Engineer: The target is an ArsR family transcriptional regulator from Euryarchaeota, possibly just one domain: MKKETIDLFFSTKTLQIFLKMDEEDYVANIRHKVGCMYSYTTAKMRAFEKLGLVTSERKGRVVWYKLTDRGRVLREKLKDLVEG

The starting design is an 81-residue minibinder: DEEEEEEQRFLQEIFAAGQTVILLAEKVEENGRPSPRLRRALLRNIDTLGELIRRAAGDPEAVAALQDRRNEVISLYRQVQ

Computed backbone of the complex, before any changes:
């Protein structure tokens, strides 16, 4: 695994995308919440899917992303650190 | 297959540890006097990164990146002592 790949997972924008997405959500809505580019958000959602943290489904003209059980557990752990 | 699933879990753990570093750094910045809970979370993250480094031993670039992050958390821990 390349250092560049590992470093991508340590960005503040990655954290914001992951924490601010709804349980089921789509890129246009997520990028609006976070204030980042559509293409950047798409790349992060694809990375989350590769990691098994979300799944994707096309519903009409829009790709929807849903947290997996593992994604949900991880997000709750991270939120506990913020709230604590 | 099993090898791909194990790699995915490993990457999930690296992701989790990395996002934890970001959150802990923000908490240290916010607080002039951090709580015992924050100090314990920093220590747990240092330990977790050490374990991930051990598991990544066959990948020197992964080890280097994880060591950099672990050193960052150690520095944060020293700041809140």
């Amino acid at each position: 695994m390349k250092k560049e790949t590992i470093d991508l997972f340590f960005s503040t924008k990655t954290l914001q995308i992951f924490l601010k997405m709804d349980e089921e959500d789509y890129v246009a809505n997520i990028r609006h919440k976070v204030g980042c580019m559509y293409s950047y958000t798409t790349a992060k959602m694809r990375a989350f899917e590769k990691l098994g943290l979300v799944t994707s489904e096309r519903k009409g003209r829009v790709v929807w992303y849903k947290l997996t059980d593992r994604g949900r557990v991880l997000r709750e752990k991270l939120k506990d650190l913020v709230e604590g | 297959d099993e090898e791909e699933e194990e790699e995915q879990r490993f990457l999930q753990e690296i992701f989790a540890a990395g996002q934890t570093v970001i959150l802990l750094a923000e908490k240290v910045e916010e607080n002039g006097r951090p709580s015992p809970r924050l100090r314990r979370a920093l220590l747990r993250n240092i330990d977790t990164l050490g374990e991930l480094i051990r598991r990544a031993a066959g990948d020197p670039e992964a080890v280097a990146a994880l060591q950099d992050r672990r050193n960052e958390v150690i520095s944060l821990y020293r700041q809140v002592q």

Where do they meet?

Analyst: The binder's first helix lies along a largely hydrophobic target surface that includes Phe9, Leu15, Leu51, Leu74 and Leu78. Its third helix approaches target Ile6 and Phe10. All structures and changes in binding here are computed, not measured. Each mutant is compared with the parent, the best design so far.

Engineer: Binder Gln8 hydrogen-bonds to the backbone of target Lys50 and rests against Leu51. What does Gln8Phe do?

Analyst: The predicted effect is negative, and no reliable binding arrangement emerges. Phenylalanine's side chain cannot make that hydrogen bond, which may matter.

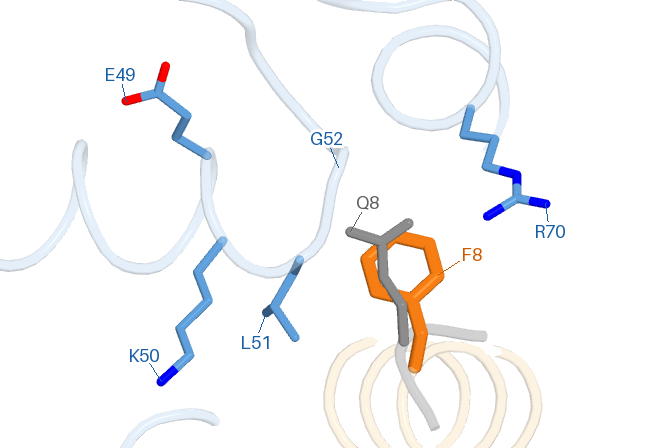
Gln8Phe near target Lys50 and Leu51, with the old side chain gray, the new one orange and target residues blue. Each close-up shows one of several predicted models, with close polar atoms joined by dashes; the discussion ignores those that don't recur across predictions.

Engineer: The binder's own Phe10 only grazes target Met1. What about Phe10Leu?

Analyst: Predicted affinity is lower, with the binder's placement uncertain. Such a faint contact doesn't explain the loss.

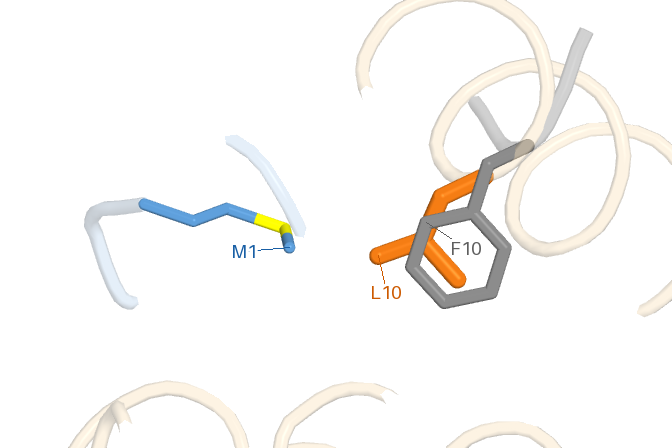
Phe10Leu near target Met1.

Engineer: Take Lys27Gly, Ala41Ile and Arg69Lys together. On the target, Lys27 touches Val82 and hydrogen-bonds to its backbone, Ala41 brushes Leu81, and Arg69 meets Phe10 and forms a salt bridge with Asp7.

Analyst: The calculation strongly disfavors this mutant and cannot place it confidently. Glycine could destabilize the first helix, but no single replacement can be blamed.

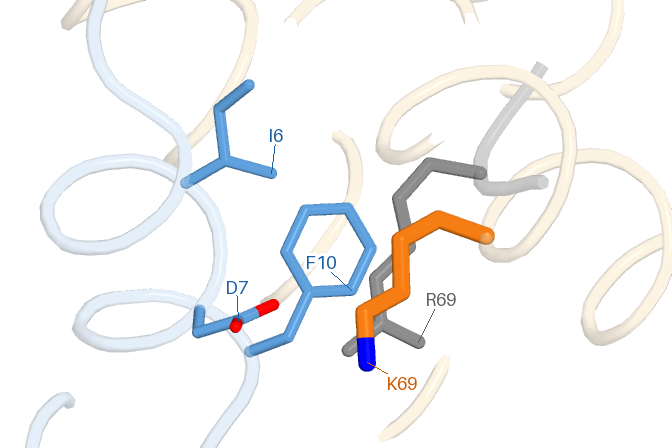
Arg69Lys near target Ile6, Asp7 and Phe10.

Engineer: What about Gln19Met with Glu61Asp? Gln19 hydrogen-bonds to the backbone of target Phe9 and Leu15 and contacts Leu15 and Leu78. Glu61 skims the target's N-terminal region.

Analyst: Predicted affinity is higher, and this becomes the parent. Met19 keeps both leucine contacts without the hydrogen bonds, while Asp61 just brushes target Ile6. A flexible, nonpolar side chain plausibly suits those leucines, though the replacements aren't separated.

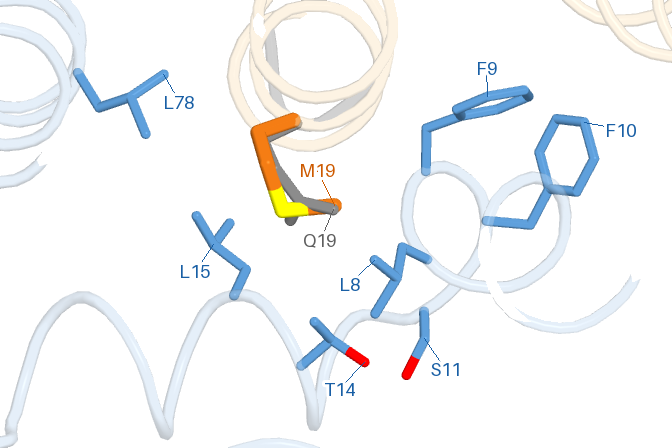
Gln19Met near target Phe9, Leu15 and Leu78.

Engineer: In this parent, Arg69 contacts only target Phe10. And Arg69Lys alone?

Analyst: Predicted affinity is essentially unchanged, so the parent stays. Lysine also meets Phe10, suggesting that either long side chain serves.

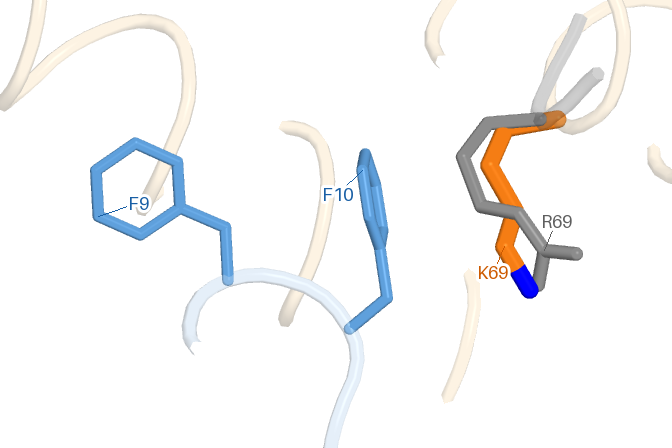
Arg69Lys near target Phe9 and Phe10.

Engineer: Gln8 retains its bond to target Lys50 and touches Leu51 and Gly52. How does Gln8Val fare?

Analyst: It is disfavored by the calculation. Valine hardly reaches Lys50 or Leu51 and, like phenylalanine, lacks the amide that probably anchors this end of the helix.

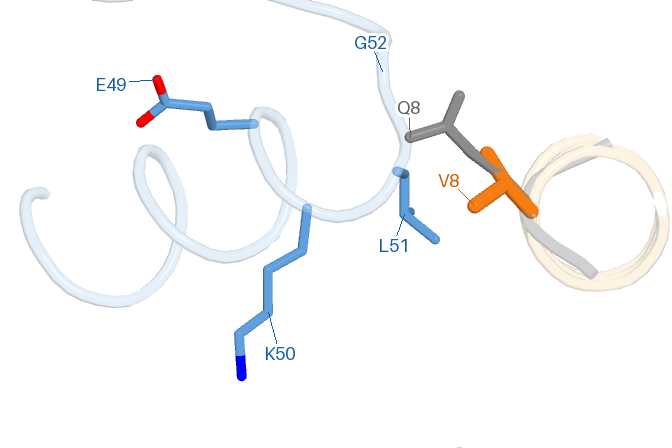
Gln8Val near target Lys50, Leu51 and Gly52.

Engineer: Lys27Val replaces the lysine that touches and hydrogen-bonds to target Val82. What happens?

Analyst: The predicted effect is neutral, and the parent stands. Valine makes no lasting target contact, so the lysine's bond appears dispensable.

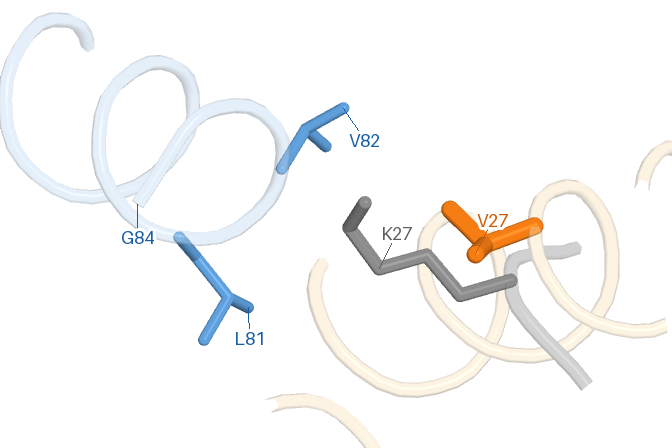
Lys27Val near target Leu81, Val82 and Gly84.

Engineer: Consider Gln8Arg, Met19Gln and Ile22Val. On the target, Gln8 bonds to Lys50, Met19 touches Leu15 and Leu78, and Ile22 meets Phe10, Ser11 and Leu15.

Analyst: Together they lower predicted affinity. Arg8 keeps the Leu51 contact but loses the hydrogen bond, Gln19 recovers its backbone bonds, and Val22 trades Ser11 for Thr12. The loss fits a preference for Gln8 and Met19 without isolating either.

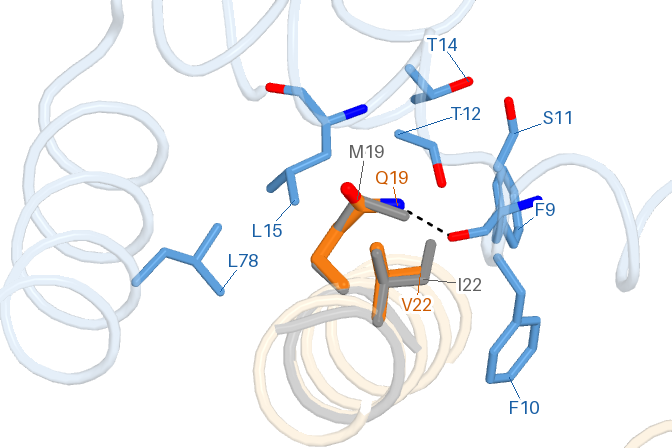
Met19Gln and Ile22Val near target Phe9, Phe10, Leu15 and Leu78.

Engineer: What about Leu23Phe with Leu66Pro? Leu23 sits among target Leu15, Leu78, Leu81 and Val82, while Leu66 has no persistent target contact.

Analyst: The predicted effect is strongly negative. The binder shifts, with Phe23 reaching target Leu19 and Lys79 but leaving Leu81, and binder Phe15 losing target Phe18. Pro66 makes no steady contact. The larger ring may pry at the interface, proline may disrupt the third helix, or both.

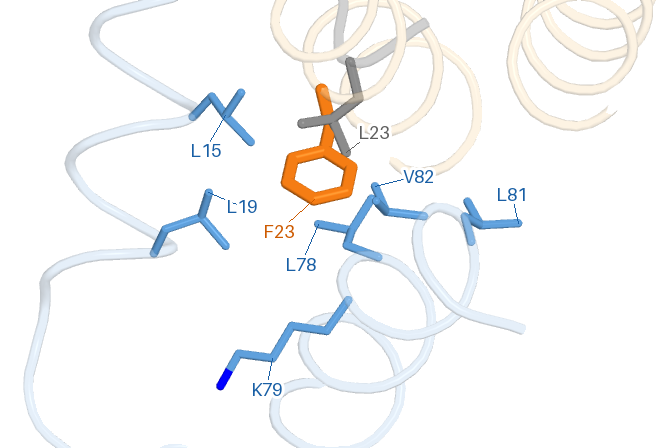
Leu23Phe near target Leu15, Leu19, Leu78 and Val82.

Engineer: Ile14, in the first helix, makes no steady contact with the target. What does Ile14Val give?

Analyst: The calculation favors it, making it the parent. Val14 lightly touches target Met1, Ile6 and Phe10, and binder Asp59 gains contact with Met1. Perhaps the smaller side chain lets the target's N-terminal region settle closer.

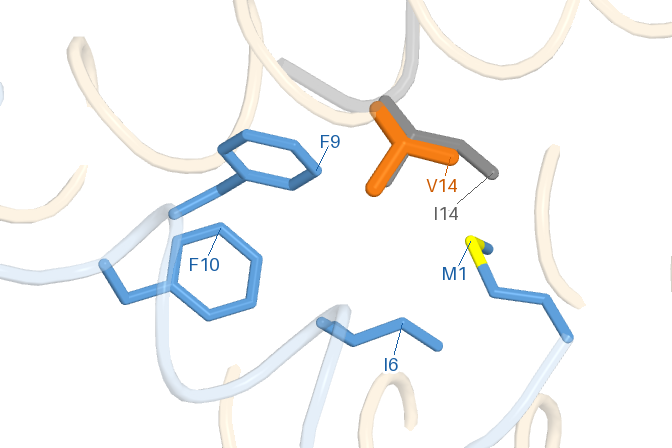
Ile14Val near target Met1, Ile6 and Phe10.

Engineer: How does Gln8Phe fare in this parent, where Gln8 still bonds to target Lys50 and touches Leu51?

Analyst: Predicted affinity is much lower. The ring contacts target Leu51, Gly52 and Arg70, but that apparently cannot make up for the hydrogen bond.

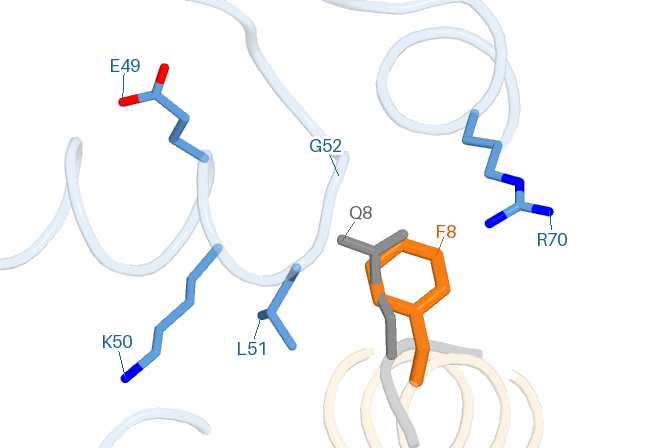
Gln8Phe near target Lys50, Leu51, Gly52 and Arg70.

Engineer: Ala17 has no regular partner on the target. And Ala17Pro?

Analyst: That is heavily disfavored by the calculation, with no dependable docked structure. Proline lacks the backbone NH a helix needs and probably distorts the main binding helix.

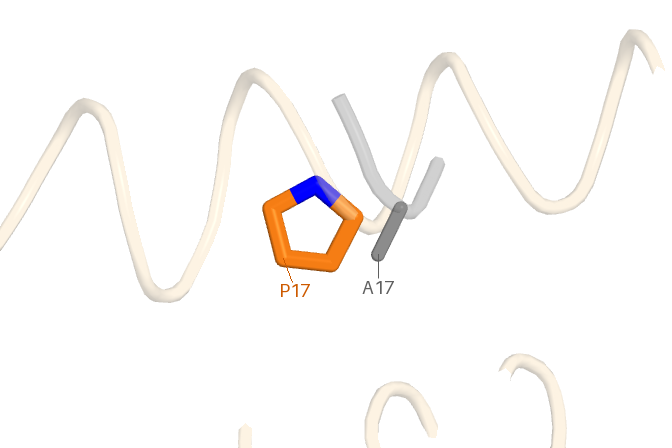
Ala17Pro, with no target residue close enough to be drawn.

Engineer: Phe15 lies among target Phe9, Thr14, Phe18, Phe48, Leu51, Leu53 and Leu74. What does Phe15Asn do?

Analyst: Its predicted effect is negative. Asparagine retains only Phe9 and Leu51, while binder Met19 picks up Phe18 and Phe48. A small polar group likely fills this hydrophobic pocket poorly.

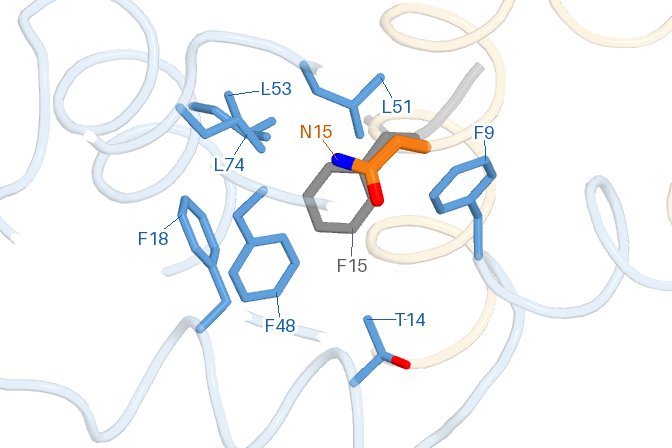
Phe15Asn near target Phe9, Phe18, Phe48 and Leu51.

Engineer: Leu11 rests against target Met1 and Leu51. What about Leu11Lys?

Analyst: Predicted affinity drops. Lysine reaches the same partners, but binder Asp59 loses contact with Met1. A charge beside these nonpolar side chains is probably costly.

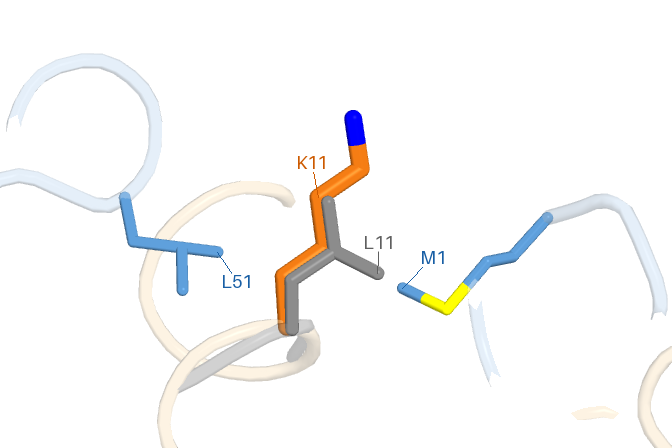
Leu11Lys near target Met1 and Leu51.

Engineer: Gly18 just skims target Phe10. How does Gly18Pro come out?

Analyst: The predicted effect is sharply negative, and the binding arrangement is uncertain. As at position 17, proline presumably breaks the helix.

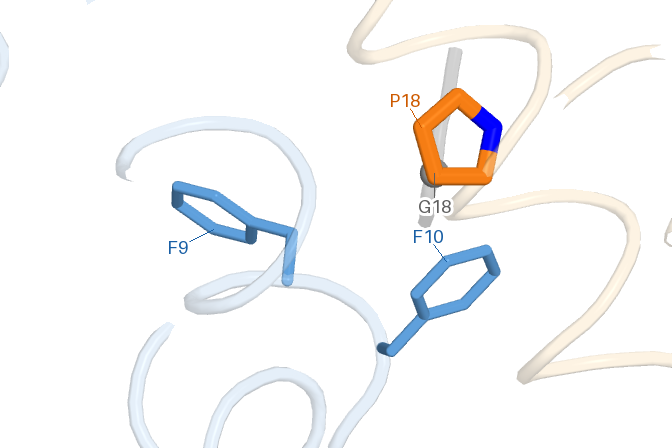
Gly18Pro near target Phe9 and Phe10.

Engineer: Ala65, in the third helix, contacts target Lys3 and Ile6. And Ala65Thr?

Analyst: The calculation disfavors it. Threonine meets target Phe10 instead, and binder Asp59 loses contact with Met1. The branched side chain may crowd this spot or suit the helix less well.

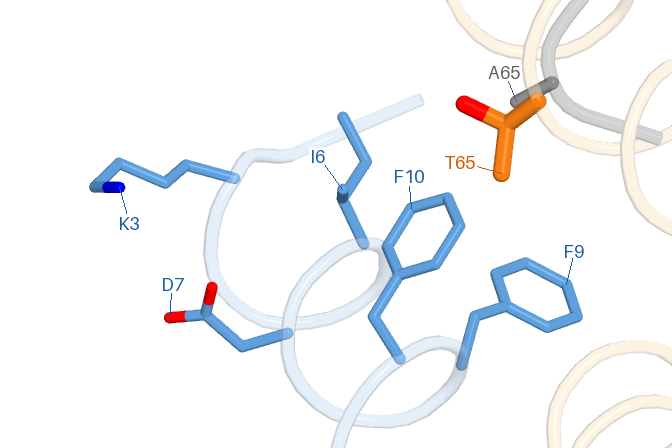
Ala65Thr near target Lys3, Ile6 and Phe10.

Engineer: Lys27 still touches and bonds to target Val82. What does Lys27His do?

Analyst: The predicted effect is positive, so this is the new parent. Histidine only brushes Val82, but binder Leu24 and Arg37 now engage target Leu81 as Thr20 and Leu23 release it. Binder Glu26 also hydrogen-bonds to target Thr12. The benefit may come from this rearrangement.

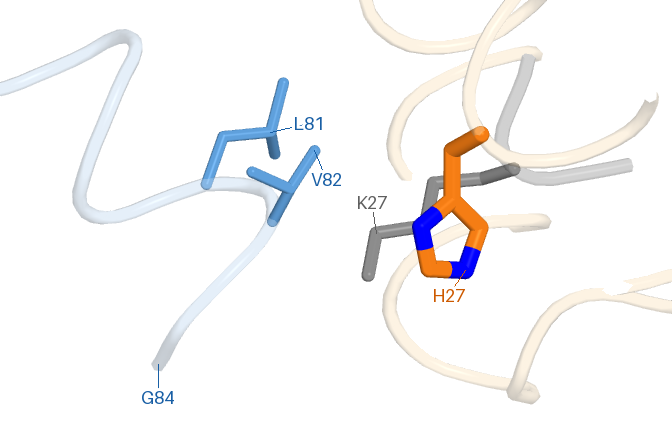
Lys27His near target Leu81, Val82 and Gly84.

Engineer: Take Asp1Ser, Val21Ser and Ala62Leu. Asp1 has no steady target contact, Val21 touches target Phe10, and Ala62 touches target Met1.

Analyst: Predicted affinity is much higher, and all three enter the parent. Neither serine holds a target contact, and Leu62 grazes Met1 and Ile6. Binder Ala65 and Leu66 now lie against target Phe10, although Glu26 loses its bond. The third helix may sit better, but no replacement can be credited alone.

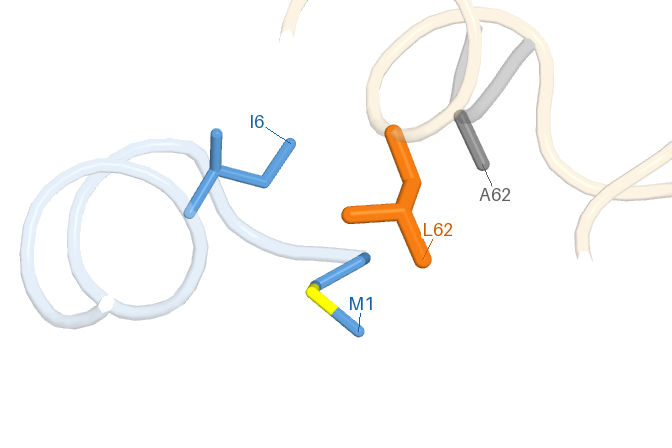
Ala62Leu near target Met1 and Ile6.

Engineer: What about Gln8Phe, His27Lys and Leu66Ile? On the target, Gln8 bonds to Lys50, His27 now rests on Val82, and Leu66 on Phe10.

Analyst: This mutant is strongly disfavored by the calculation. Phe8 touches Leu51 and Gly52 without the hydrogen bond, Lys27 bonds to the backbone of Val82 and Gly84, and Ile66 keeps Phe10. Binder Leu24 and Arg37 lose target Leu81. Gln8Phe is a likely contributor, given its effect alone.

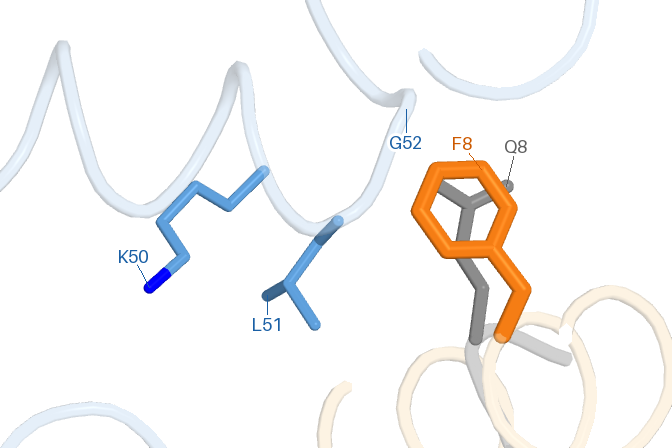
Gln8Phe near target Lys50, Leu51 and Gly52.

Engineer: Which design is best overall?

Analyst: The one carrying Asp1Ser, Ile14Val, Gln19Met, Val21Ser, Lys27His, Glu61Asp and Ala62Leu. Its predicted affinity is far higher than the starting design's, and its interface is modelled with confidence.

Its sequence is: SEEEEEEQRFLQEVFAAGMTSILLAEHVEENGRPSPRLRRALLRNIDTLGELIRRAAGDPDLVAALQDRRNEVISLYRQVQ

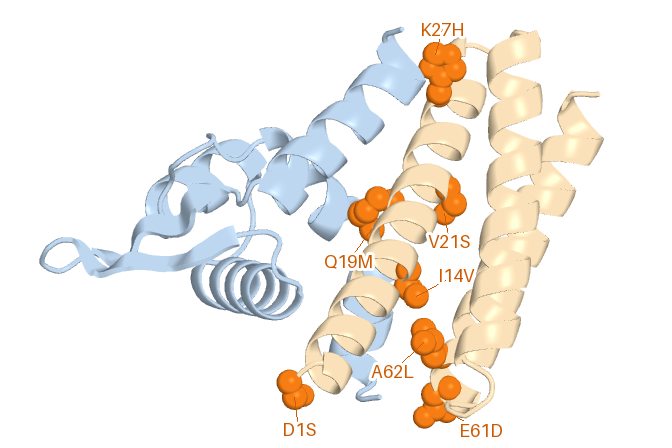
The final complex, with the target pale blue, the binder pale orange and side chains that differ from the start as orange spheres.

Engineer: So what does this target want from a binder?

Analyst: The predictions favor an unbroken first helix with a hydrophobic face: aromatic Phe15 in the pocket around target Phe18 and Phe48, nonpolar Leu11 beside Leu51, and probably Met19 against Leu15 and Leu78. Ile22 and Leu23 continue that face, though neither is replaced alone. At the ends, they favor Gln8, whose amide bonds to the backbone of target Lys50, and His27 near Val82. Compact side chains do better at Val14 and Ala65. With Ala65, binder Leu66 and Arg69 cover target Phe10, and lysine appears tolerable at 69.

The predictions argue against proline in the binding helix, asparagine at 15, lysine at 11, and giving up the glutamine at 8, even for a ring that touches more of the target.